Student: The target is [ribosomal protein bS18]-alanine N-acetyltransferase from Fibrobacter: MLLREMTENDLPQVLELQRELAFQDWNEKQFLSEIRASYAYCVVCEDEAKLLGYAIFHLLGPDSELLSIATRASEQRKGIGSQLLKAGLDKLTENGDQCFLEVRDGNAKARAFYEKHGFKLYSVRKKYYSDGEDAALYKFCR

The starting minibinder is: GKEENIRKLERVQELLKDPTKENLEEVKKLLEEISKDYAKTNPYMKEIAEQLVDYVQLNLETGDKLVTLIKLITLSFLKLVKRQ

Tutor: All structures and binding effects here are computed predictions, not measurements.

Student: The binder's Leu69 rests against the target's Trp26 and Leu67. What affinity change is expected for Leu69Thr?

Tutor: A large decrease, and the mutant cannot be placed reliably on the target. Threonine is probably too short and polar for this hydrophobic patch, so leucine stays.

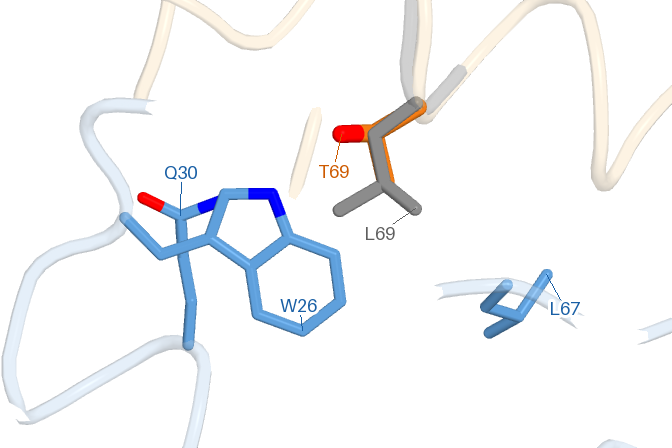
Leu69Thr overlaid on the earlier pose, with the old side chain gray, the new one orange, and target Trp26, Gln30 and Leu67 blue. Each close-up shows one of several predicted models, with close polar atoms joined by dashes; the text follows the consensus of the predictions, so the two can differ.

Student: Leu75 only grazes the target's Glu102 and Arg125. Compared with the start, does Leu75Arg improve binding?

Tutor: Yes, predicted binding improves, making this the best design so far. Arginine forms salt bridges with target Glu65 and Glu102, apparently using charges that leucine cannot.

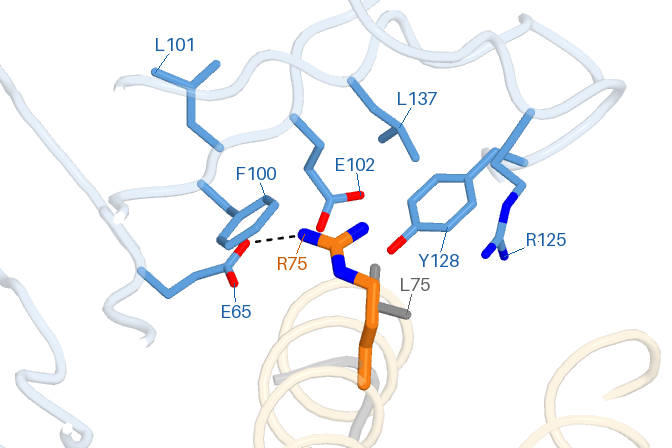
Leu75Arg beside target Glu65, Glu102, Arg125 and Tyr128.

Student: Lys79 lies against target Asp63. Does Lys79Arg reduce the binder's hold?

Tutor: No, the modelled hold becomes firmer, and the substitution is kept. Arginine touches target Asp63 and Phe100 and forms a salt bridge with Glu65, probably helped by its longer reach and broad charged tip.

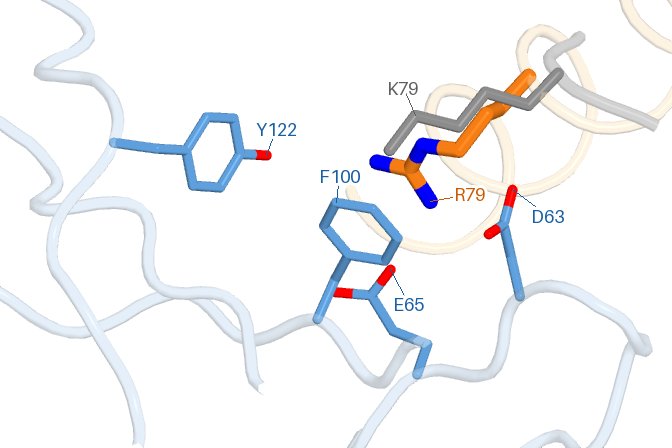
Lys79Arg with target Asp63, Glu65 and Phe100.

Student: Tyr44 contacts target Tyr39 and hydrogen-bonds to the backbone of target Leu59, while the binder's Asp64 has no steady partner. Summarise the effect of combining Tyr44Trp, Asp64Ile and Arg79Tyr.

Tutor: Greatly reduced predicted binding, with no dependable arrangement of the complex. Losing Arg79's salt bridge may contribute, but the three effects cannot be separated. None is kept.

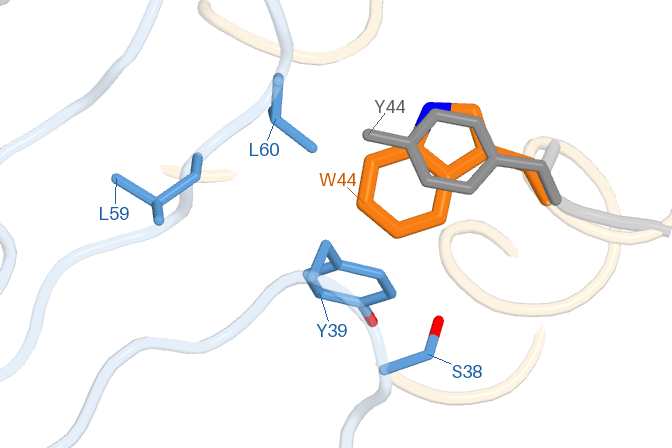
Tyr44Trp overlaid on the earlier pose, near target Tyr39, Leu59 and Leu60.

Student: Leu66, in a binder loop, touches target Gln30. Is Leu66Phe positive, negative or null for affinity?

Tutor: Strongly negative, by prediction, so it is dropped. Phenylalanine still meets Gln30, but the binder's Tyr55 loses its hydrogen bond to that residue's backbone. The ring may disturb its neighbours, though that hardly explains so large a fall.

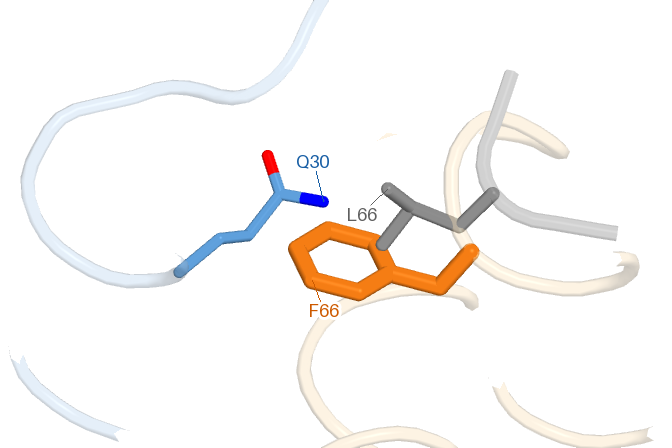
Leu66Phe next to target Gln30.

Student: Glu47 hydrogen-bonds to target Ser38, Ile73 touches target His58, and Arg79 pairs with target Glu65. Are Glu47Asn, Ile73Arg and Arg79Val together an improvement?

Tutor: No, a large predicted regression, leaving the binder's position uncertain. Shortening two polar side chains while putting a long, charged one beside His58 could disrupt several contacts, so no single substitution takes the blame.

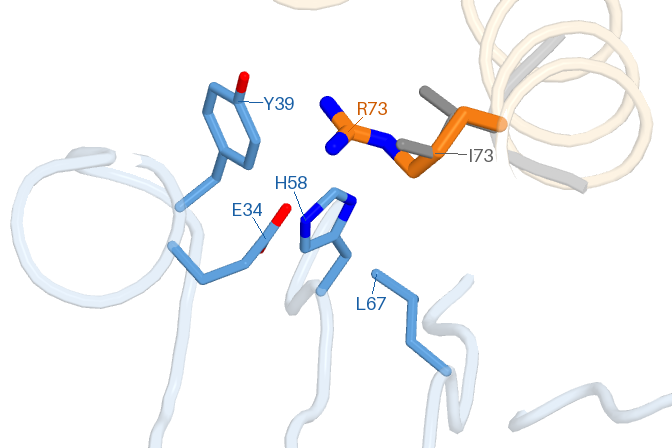
Ile73Arg overlaid on the earlier pose, among target Glu34, Tyr39, His58 and Leu67.

Student: Glu47 bonds to both the side chain and backbone of target Ser38, and leans on target Tyr39. What change is expected from Glu47Met alone?

Tutor: A large decrease in computed affinity, without a trustworthy binding geometry. Methionine has similar length but no carboxylate, which suggests those hydrogen bonds matter. Glutamate stays.

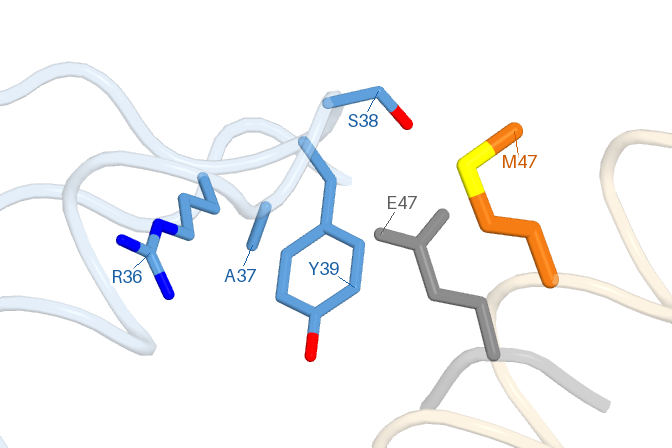
Glu47Met near target Ser38 and Tyr39.

Student: Leu72 sits against the target's Glu65, Leu67 and Glu102, Ile73 meets its His58, and Arg75 bridges both glutamates. Does the Leu72Gln, Ile73Met, Arg75Ile mutant beat the best design so far?

Tutor: No, predicted binding declines. Gln72 hydrogen-bonds to both glutamates and the backbone of target Leu66, and Met73 still touches His58. However, Ile75 merely contacts target Arg125, and binder Tyr55 loses its bond to the backbone of target Gln30. The lost salt bridges may outweigh the gains.

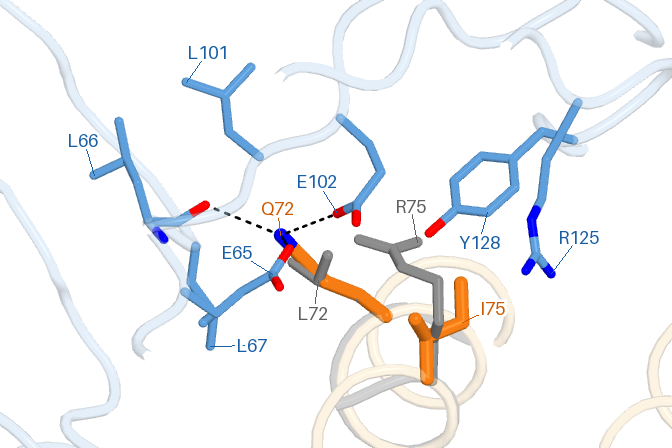
Leu72Gln and Arg75Ile with target Glu65, Leu66, Glu102 and Arg125.

Student: Ile48, in helix 3, presses against target Tyr39. Does Ile48Gly loosen the hold?

Tutor: Yes, the predicted hold is much reduced, and no reliable placement emerges. Glycine removes the hydrophobic side chain and tends to destabilise helices; either could be responsible.

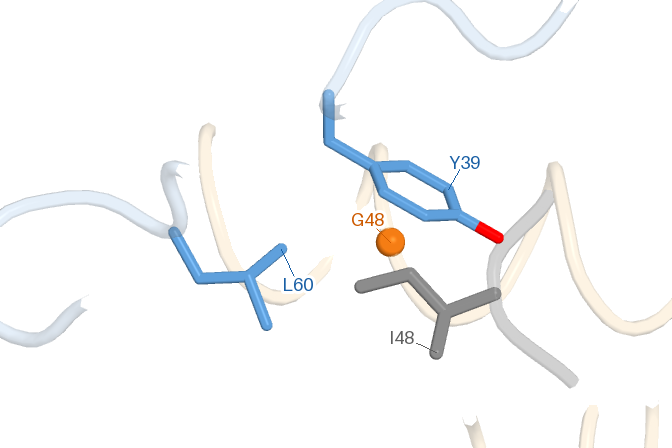
Ile48Gly beside target Tyr39 and Leu60.

Student: Gln51 hydrogen-bonds to the target's Ser33, Glu34 and Tyr39. What is the consequence of Gln51Leu?

Tutor: Sharply reduced binding in the prediction, with no convincing complex. Leucine cannot make those side-chain bonds, so glutamine's ability to both donate and accept them probably matters. It stays.

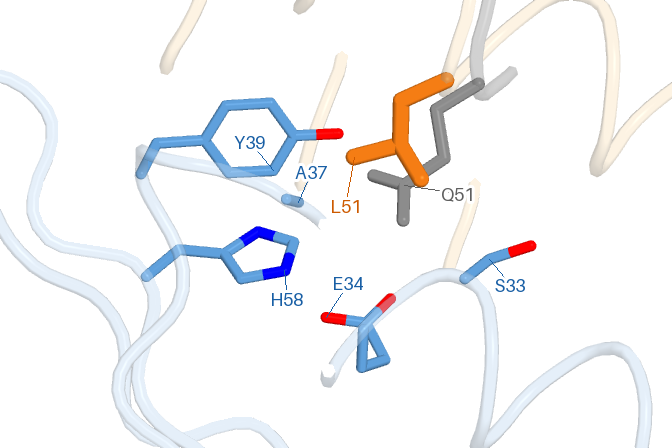
Gln51Leu with target Ser33, Glu34 and Tyr39.

Student: Arg83 touches target Pro62 and forms a salt bridge with target Asp63. How would you rate Arg83Lys for affinity?

Tutor: Null, most likely, as modelled. Lysine loses the Pro62 contact but keeps the bridge, so either positive side chain seems adequate. Arginine is retained.

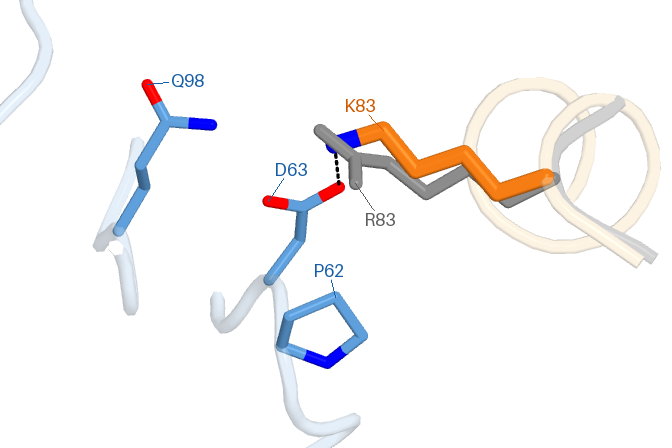
Arg83Lys near target Pro62 and Asp63.

Student: Leu58, in helix 3, rests on target Gln30. Is Leu58Asp an improvement?

Tutor: Yes, a predicted improvement, and it joins the best design so far. Aspartate forms a salt bridge with target Lys29 and hydrogen-bonds to Gln30, apparently suiting this polar surface better than leucine.

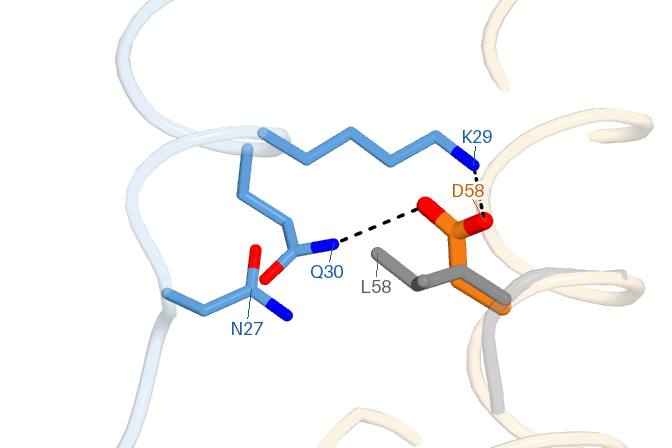
Leu58Asp with target Asn27, Lys29 and Gln30.

Student: Lys71 lies along target Tyr128 and hydrogen-bonds to its backbone. What is expected of Lys71Trp?

Tutor: A decrease in predicted affinity, so lysine stays. Tryptophan contacts target Arg125 and Tyr128 without that bond. Among other shifts, binder Ser76 gains a bond to target Glu65, while Arg75 loses one to Tyr128. The bulky ring may unsettle its neighbours.

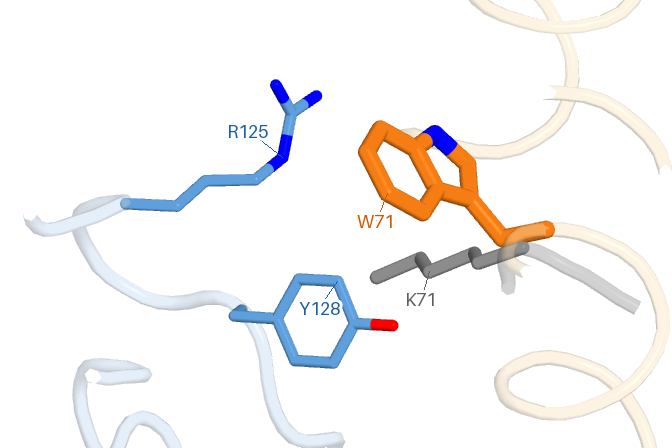
Lys71Trp beside target Arg125 and Tyr128.

Student: Lys17, in the binder's first helix, has no lasting target contact. Does Lys17Glu improve on the best design so far?

Tutor: No, computed binding is on a par, and it is not adopted. Glutamate finds no steady partner either, which probably explains the indifference to charge.

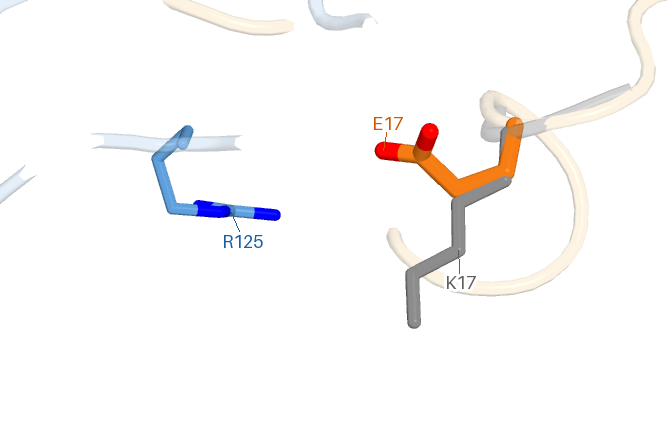
Lys17Glu shown with target Arg125.

Student: Tyr44 contacts the target's Tyr39, Leu60 and Leu59 backbone, Leu66 its Gln30, and Leu72 its Glu65, Leu67 and Glu102. Do Tyr44Leu, Leu66Asp and Leu72Gln together weaken the hold?

Tutor: No, the predicted hold becomes firmer, and all three carry forward. Leu44 keeps the Tyr39 contact, and Asp66 just brushes target Ser130. Gln72 retains leucine's neighbours while hydrogen-bonding to Glu65 and the backbone of the target's Leu66. Binder Asp58 also shifts its hydrogen bond from target Gln30 to Asn27. Glutamine plausibly suits its polar surroundings, but it also appears in a weaker mutant, and no substitution here is tested alone.

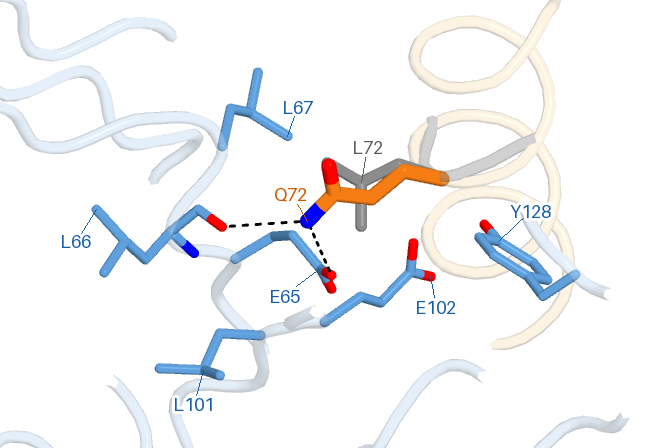
Leu72Gln among target Glu65, Leu66, Leu67 and Glu102.

Student: Lys71 still touches target Tyr128 and bonds to its backbone. Summarise the effect of Lys71Ile.

Tutor: Essentially unaltered predicted binding, so lysine remains. Isoleucine keeps the contact without the bond, suggesting that tryptophan's problem is more its bulk than the missing bond.

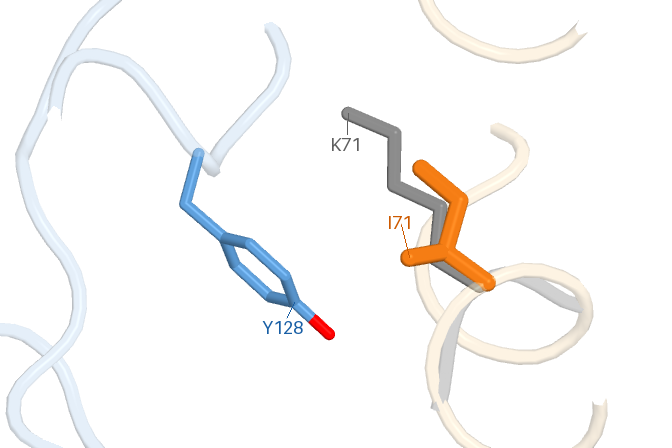
Lys71Ile next to target Tyr128.

Student: Ile73 leans on target His58. Is Ile73Glu positive, negative or null?

Tutor: Probably null, by prediction, and isoleucine stays. Glutamate still touches His58, but sits near the like-charged target Glu34, and binder Gln51 loses its packing against target Tyr39. The contacts don't explain why this is tolerated.

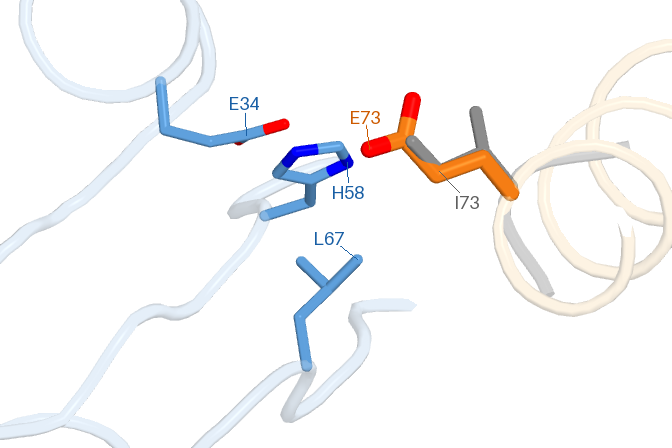
Ile73Glu with target Glu34, His58 and Leu67.

Student: Arg75 now pairs with target Glu102 and hydrogen-bonds to target Tyr128. Does Arg75Glu represent an improvement?

Tutor: No, modelled binding is neither better nor worse, so arginine remains. Glutamate forms a salt bridge with target Arg125 instead, while binder Gln72 trades its hydrogen bonds for one to the backbone of target Leu67. Either charge can apparently find a partner here.

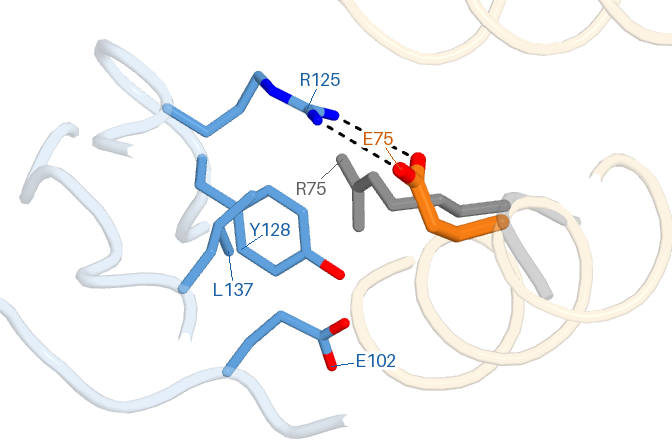
Arg75Glu near target Glu102, Arg125 and Tyr128.

Student: Gln51 bonds to the target's Ser33, Glu34 and Tyr39, Gln72 bonds to its Glu65 and Leu66, and Ser76 touches its Glu65. What change is expected from Gln51His, Gln72Lys and Ser76Gln together?

Tutor: A decrease in predicted affinity. His51 touches Ser33 but bonds only to Tyr39. Lys72 leaves Glu65 and bonds to the backbone of target Leu67, Gln76 bonds to target His58, and binder Tyr55 loses its bond to Ser33. The thinner network around helix 3 may be responsible, though the effects are entangled.

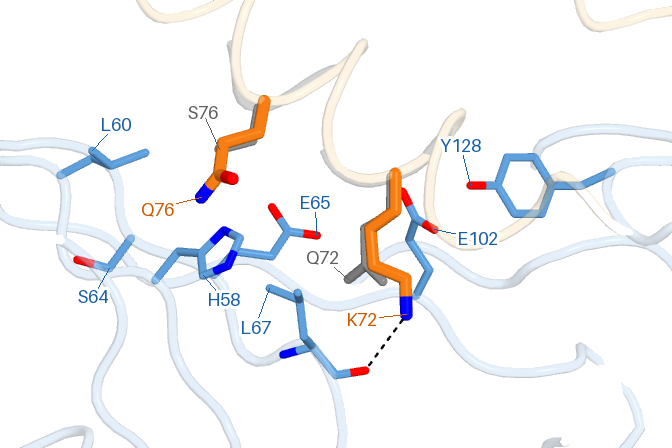
Gln72Lys and Ser76Gln with target His58, Leu60, Glu65 and Leu67.

Student: Which design ranks best overall?

Tutor: The one carrying Tyr44Leu, Leu58Asp, Leu66Asp, Leu72Gln, Leu75Arg and Lys79Arg. It is predicted to bind far better than the start, with a confidently modelled interface.

Its sequence is: GKEENIRKLERVQELLKDPTKENLEEVKKLLEEISKDYAKTNPLMKEIAEQLVDYVQDNLETGDKDVTLIKQITRSFLRLVKRQ

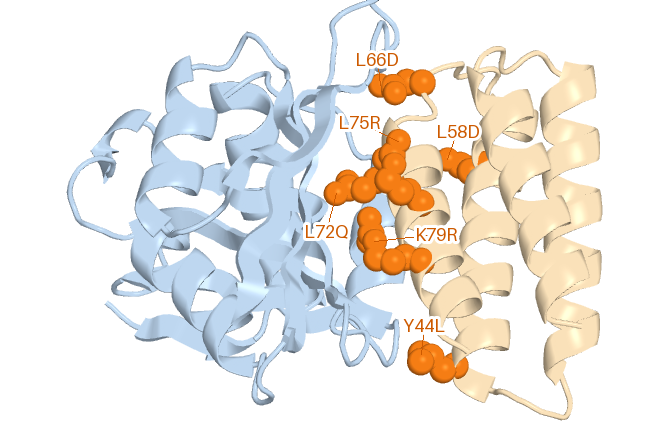
The final complex, with the target pale blue, the binder pale orange, and side chains that differ from the start as orange spheres.

Student: What does this target want from a binder?

Tutor: The predictions favor an interface carried by helices 3 and 4. On helix 3, Glu47 and Gln51 supply hydrogen bonds, supported by Tyr55, while hydrophobic Ile48 meets target Tyr39 and acidic Asp58 meets target Lys29.

On helix 4, they favor leucine at 69 against target Trp26 and Leu67, and arginine at 79 facing target Glu65. Position 75 takes either charge, and 83 either lysine or arginine. Glutamine at 72 is favored in company with Leu44 and Asp66.

They argue against shrinking 48 or 69, replacing the hydrogen-bonding side chains at 47 or 51 with hydrophobic ones, and placing bulky aromatic rings at 66 or 71.